Client: My target is Immunity protein 51 of a polymorphic toxin system, from Frigoribacterium: MTTVEATVATIEAEGLDRFRYVIGDGHANEMDALVLTERDGVWTSFFTSERAAVMTTSIRTYENLSDALDDFLHLMRQRAELEVLMTRVRGSNSIAHEE

My starting design is a nanobody: QVQLQESGGGLVQAGGSLRLSCAASGRTVSTGIMGWYRQAPGKEREFVATIKGTGSTNYADSVKGRFTISRDNAKNTVYLQMNSLKPEDTAVYYCAATDSYYGGGGYVRESNYDYWGQGTQVTVSS

Predicted starting complex, target first:
Amino acid sequence: MTTVEATVATIEAEGLDRFRYVIGDGHANEMDALVLTERDGVWTSFFTSERAAVMTTSIRTYENLSDALDDFLHLMRQRAELEVLMTRVRGSNSIAHEE
Amino acid sequence: QVQLQESGGGLVQAGGSLRLSCAASGRTVSTGIMGWYRQAPGKEREFVATIKGTGSTNYADSVKGRFTISRDNAKNTVYLQMNSLKPEDTAVYYCAATDSYYGGGGYVRESNYDYWGQGTQVTVSS
């Protein structure tokens, strides 16, 4: 059974707390964040832009908190994977350019 | 829906200690972030310490090693143990809390807190 406390502990243990996130406040005006909030029994996750606007293509809904938290952690891990990939692309471009 | 009440402030000589308490009433905030801020006369309010629901803590550089934040979720209360107090620690100390868990990036921004206490005066005489 996944809880908010367990999810946050895992995020911290994996160093994923370098990426901005909010759990429980869907009205927060946070930039570049992954947000998980609840309204009228429906759990919703989304990313926000540099201007704190909801990125509507990122909206996901869930029937319960446990499923939402599992996916939330998955999305946080994807942010880390993308960061690694973008670092490799930039490094490869630099090396290739010199050669 | 959450009310915060600070206590434990007072007058203390430099080098002394005080323990501040902040009791939350109403809804439990055990999963949220609670923190302490302070405001000296003529200065802007500044960050002192935060504690997350998981027990993770963060401190302003000016208080590291001297102040300790802790929480007792059963009592819905956060504490600030202040040791080796200096005259520059003189301020009104405010407790703050949020309904939500905010993570990532540096320190928690002041605007992220939904609830604030009335403050308790700490005066450190030289």

How does it sit on the target?

Consultant: It has no reliable predicted placement, so none of its residues can be assigned a partner. Every structure and outcome here is computed, with no measured affinity behind it. Numbering is sequential along each chain, and each mutant is compared with the parent sequence, the best design so far.

Client: Binder residues S100 and G103 lie in CDR3, the third binding loop. Does S100R/G103Y leave binding unchanged?

Consultant: No, predicted binding goes down, and the placement stays uncertain. Both changes replace small residues with bulky ones, so crowding is plausible, but neither can be blamed alone.

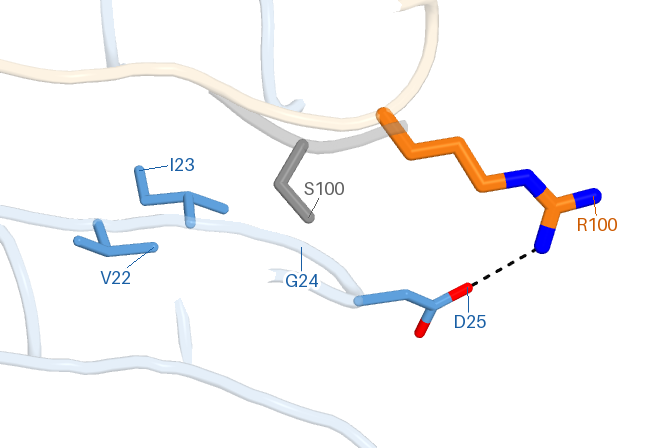
S100R near target V22, I23, G24 and D25, with the old side chain gray, the new one orange and target residues blue. Dashes in these pictures mark polar contacts in a single prediction; some don't hold up in repeat predictions, and the text doesn't count them.

Client: N112, also in CDR3, has no assignable partner. Would you expect N112G to help this binder engage the target?

Consultant: No, modelled engagement seems unaffected. Removing the amide side chain leaves the pose unsettled, and the parent sequence stays.

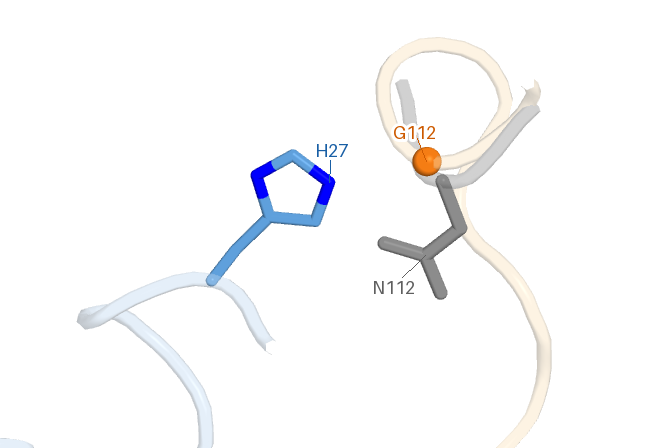
N112G near target H27, with the old binder superimposed on the new pose.

Client: Does N112K, at the same position, disrupt association with the target?

Consultant: No, predicted association is about the same. An added positive charge does not settle the pose either, so N112 remains.

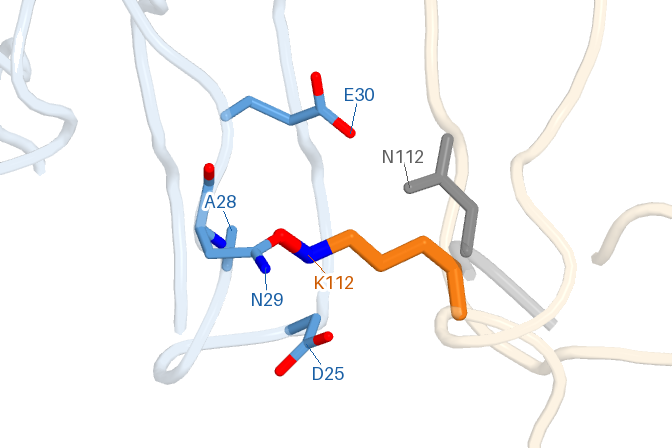
N112K with target D25, A28, N29 and E30.

Client: V108 in CDR3 has no defined contacts. Would V108I help or hurt the interaction?

Consultant: Neither, really, in the prediction. Isoleucine adds just one carbon to a similar branched side chain. The pose is still uncertain, and the change is not kept.

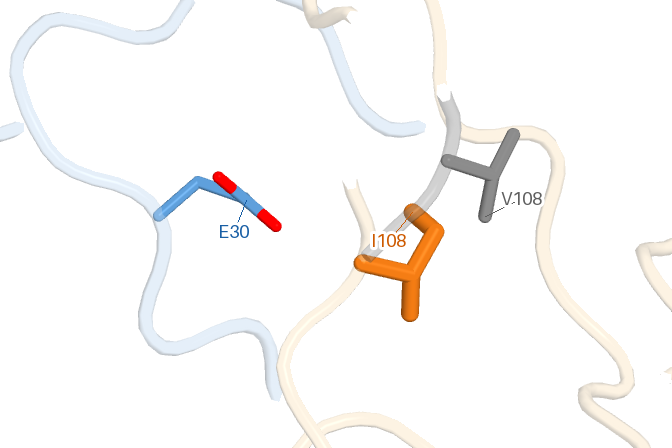
V108I with target E30.

Client: The partners of CDR3's Y101 are also unresolved. Does binding survive Y101R intact?

Consultant: No, it is predicted to weaken. Trading an aromatic ring for a positive charge may be unfavorable here, though there is no dependable pose to show why.

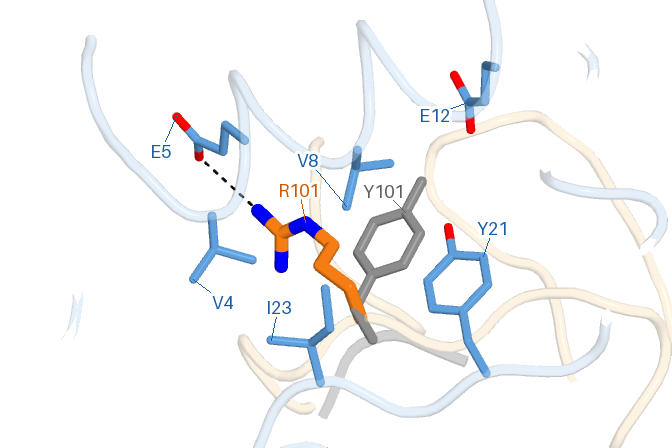
Y101R with target V4, E5, V8, E12, Y21 and I23.

Client: Y101M/G104R changes that tyrosine and a nearby glycine, equally unplaced. Does it bind less or more avidly than the parent sequence?

Consultant: Less avidly, by prediction, and still without a clear placement. The cost could come from losing the ring, replacing a flexible glycine, or both.

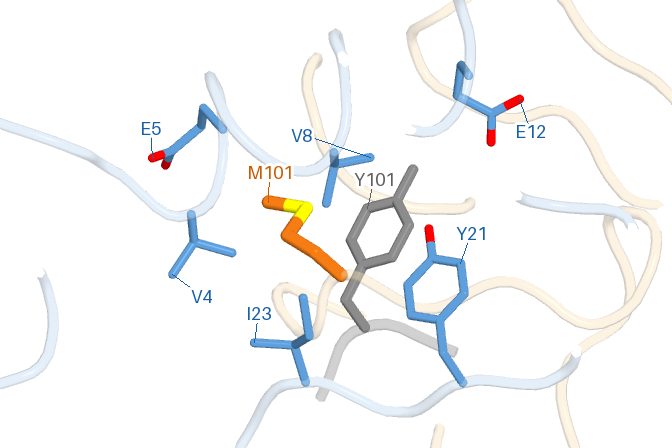
Y101M with target V4, E5, V8, E12, Y21 and I23.

Client: Does Y101H leave binding unchanged?

Consultant: Yes, computed binding is essentially unchanged, and the pose remains unresolved. Histidine keeps a flat ring, which arginine and methionine lack, so ring shape may matter here. The parent sequence keeps Y101.

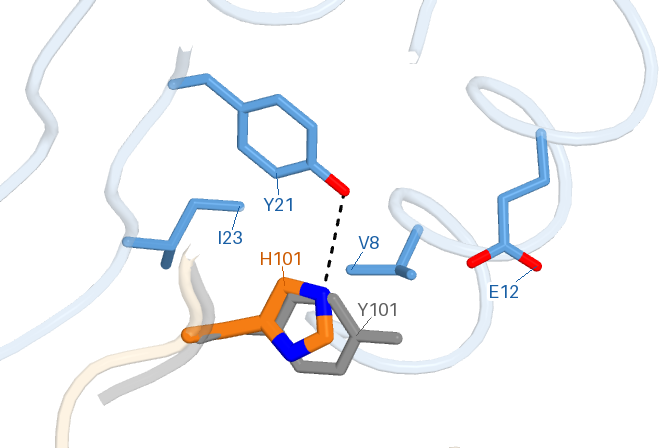
Y101H with target V8, E12, Y21 and I23.

Client: Y102 and G103 in CDR3 have no established partners. Would you expect Y102I/G103W to help engagement?

Consultant: No, it is expected to hinder it. No trustworthy pose emerges, and the loss of one ring cannot be separated from the arrival of a larger one next door.

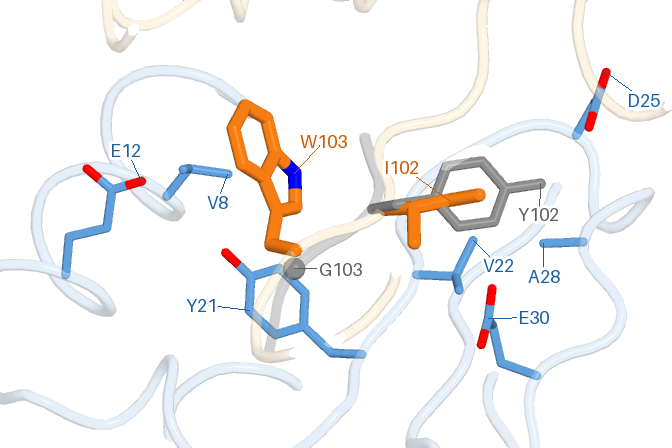
Y102I/G103W with target residues including V8, Y21, V22 and E30.

Client: R109 is another CDR3 residue without defined contacts. Does R109F disrupt association?

Consultant: Yes, predicted association suffers. The positive charge may be useful against this acidic target, but the mutant's placement is too uncertain to confirm that.

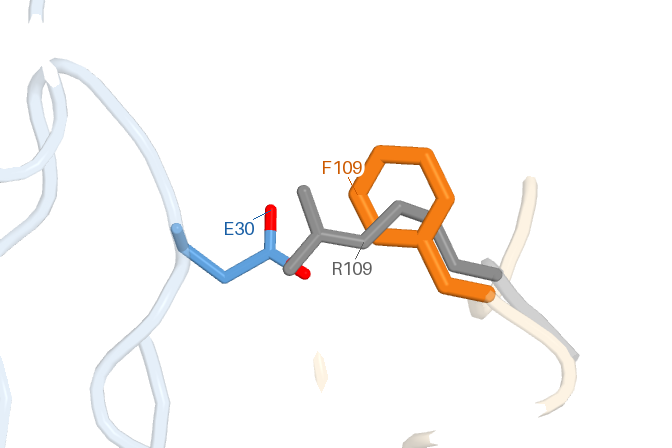
R109F near target E30, with the old binder superimposed on the new pose.

Client: N58 lies in CDR2, with no known partner. Would N58D help or hurt?

Consultant: Neither, really, as modelled. D58 makes no lasting contact with the target, which may be why the added negative charge matters little. The starting design remains the parent sequence.

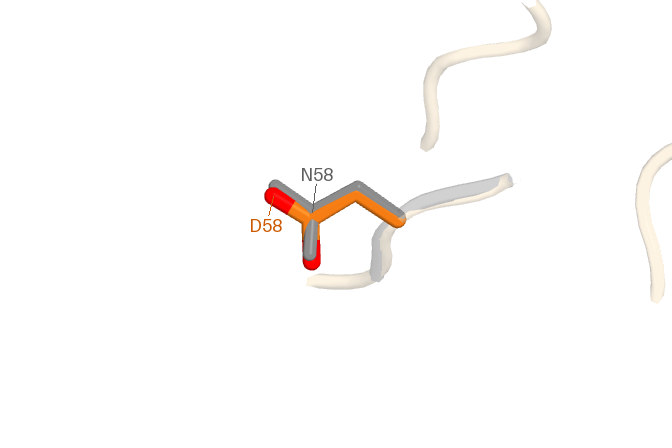
N58D, with the old binder superimposed on the new pose and no target residue close enough to draw.

Client: N58Y/S100A changes unplaced residues in both CDR2 and CDR3. Does binding survive intact?

Consultant: Yes, and it is predicted to improve. The binder now has a defined pose, with A100 resting against target G24, while Y58 finds no consistent partner. A small methyl group plausibly suits a close approach to glycine, but neither change is tested alone. Both enter the parent sequence.

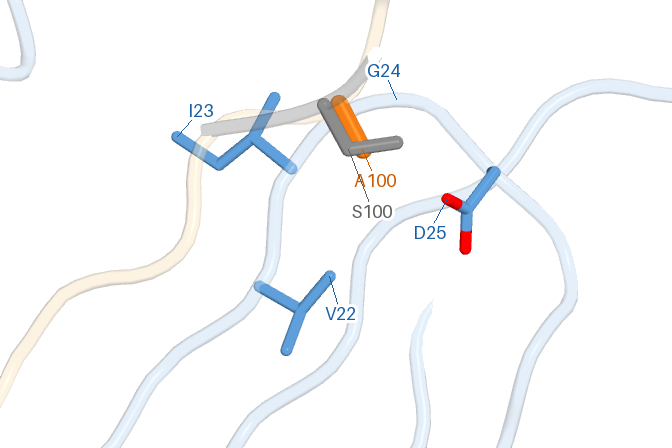
S100A with target V22, I23, G24 and D25.

Client: In that pose, binder V108 has no persistent target contact. Does the V108R mutant bind less or more avidly than the parent sequence?

Consultant: Far more avidly, the prediction says. R108 has no stable partner either, but contacts shift elsewhere. In CDR2, K52 gains a salt bridge to target E12, and T54 settles against the target's helical V8 and A9. Binder Y101 loses its packing with target Y21. Arginine may act through loop shape or overall charge, though its own contacts do not explain the gain. V108R is carried forward.

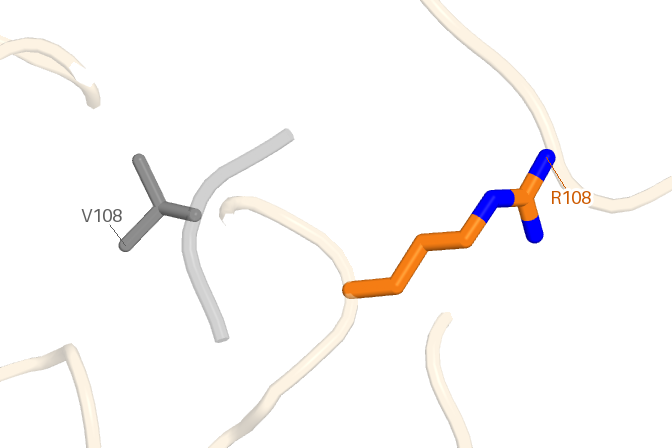
V108R, with the old binder superimposed on the new pose and no target residue close enough to draw.

Client: Binder G103 now forms a backbone-to-backbone hydrogen bond with Y21 on a target strand. Does G103Y leave binding unchanged?

Consultant: No, predicted binding drops sharply, and the defined pose is lost. Backbone pairing brings the chains close together, probably leaving no room for a tyrosine ring.

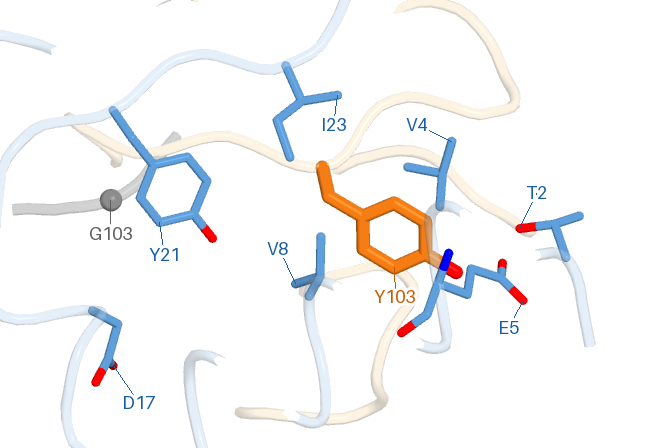
G103Y superimposed on the parent sequence's pose, with target residues including V8, D17, Y21 and I23.

Client: Would you expect G103V, a smaller replacement for that hydrogen-bonded glycine, to help engagement?

Consultant: No, it is expected to hinder it severely, again leaving no reliable placement. Since valine also fails, the position may need glycine's tiny size or the backbone angles it allows. G103 stays.

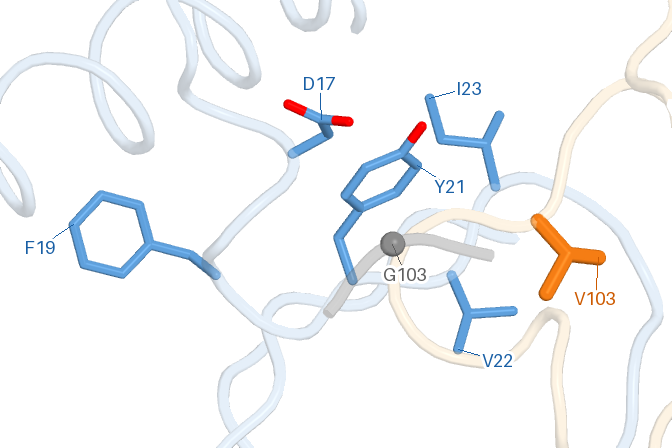
G103V superimposed on the parent sequence's pose, with target D17, F19, Y21, V22 and I23.

Client: K52 in CDR2 makes the salt bridge to target E12. Does K52I disrupt association?

Consultant: No, predicted association is promoted. I52 only grazes target V8 and E12, and hydrogen bonds from binder Y58 to target D17 and from binder D114 to target H27 disappear. These contacts do not account for the improvement. Possibly the salt bridge barely repays the cost of stripping water from lysine. K52I joins the parent sequence.

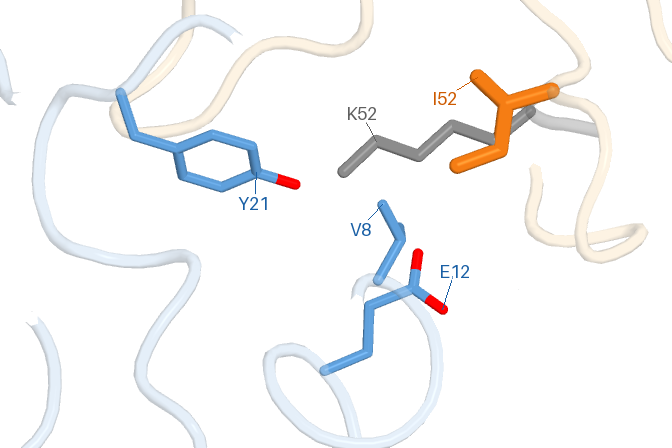
K52I with target V8, E12 and Y21.

Client: In CDR3, D99 sits near the like-charged target D25, while G103 pairs with the backbone of target Y21. Would D99N/G103V help or hurt?

Consultant: Hurt, and badly, according to the prediction. The pose becomes uncertain. G103V is very damaging alone in the previous parent sequence, so it probably explains this loss too. Any benefit from neutralizing D99 remains unknown, and neither change is kept.

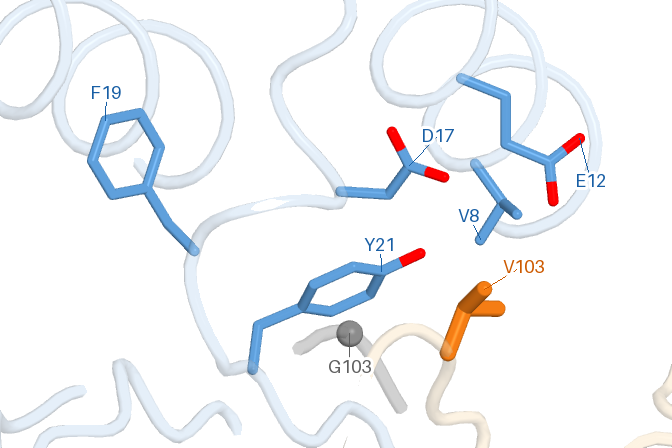
G103V with target V8, E12, D17, F19 and Y21.

Client: Which design comes out best overall?

Consultant: The one carrying K52I/N58Y/S100A/V108R. It is predicted to bind far better than the start, with a confidently modelled interface. Its sequence is: QVQLQESGGGLVQAGGSLRLSCAASGRTVSTGIMGWYRQAPGKEREFVATIIGTGSTYYADSVKGRFTISRDNAKNTVYLQMNSLKPEDTAVYYCAATDAYYGGGGYRRESNYDYWGQGTQVTVSS

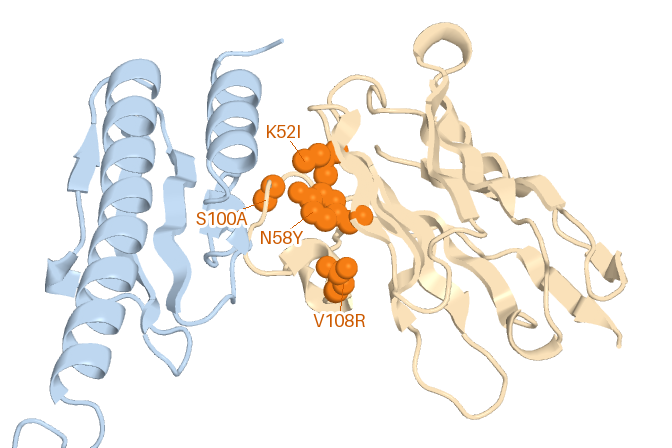
The whole final complex, with the target pale blue, the binder pale orange and side chains that differ from the start as orange spheres.

Client: What does this target want from a binder?

Consultant: The predictions favor a CDR3 that pairs its backbone with the target's strand and the loop leading into it. Binder Y101 bonds this way with target I23, G103 with Y21, and G104 with D17 and F19. Small residues seem to permit that closeness: alanine at 100 against target G24, glycine at 103 above all, and perhaps glycine at 104.

Aromatic side chains fill out the fit. Binder Y101 lies against target V4 and V8 and hydrogen-bonds to E5, while binder Y102 rests on target V22 and E30. That glutamate also takes a hydrogen bond from binder N112, which seems replaceable in the starting design, and a salt bridge from binder R109.

In CDR2, the predictions favor hydroxyl groups facing the target helix. T54, S56 and Y58 all hydrogen-bond to target E12, and T54 also meets V8 and A9. Isoleucine is preferred over lysine at 52, and arginine over valine at 108, although direct contacts explain neither.

They argue most strongly against bulk at 103, and also against arginine at 101 or phenylalanine at 109. Like charges remain close, binder D99 to target D25 and binder R109 to target R20, but no mutant shows that removing them helps. The favored binder keeps its glycine against the strand, its rings at 101 and 102, and a positive charge within reach of target E30.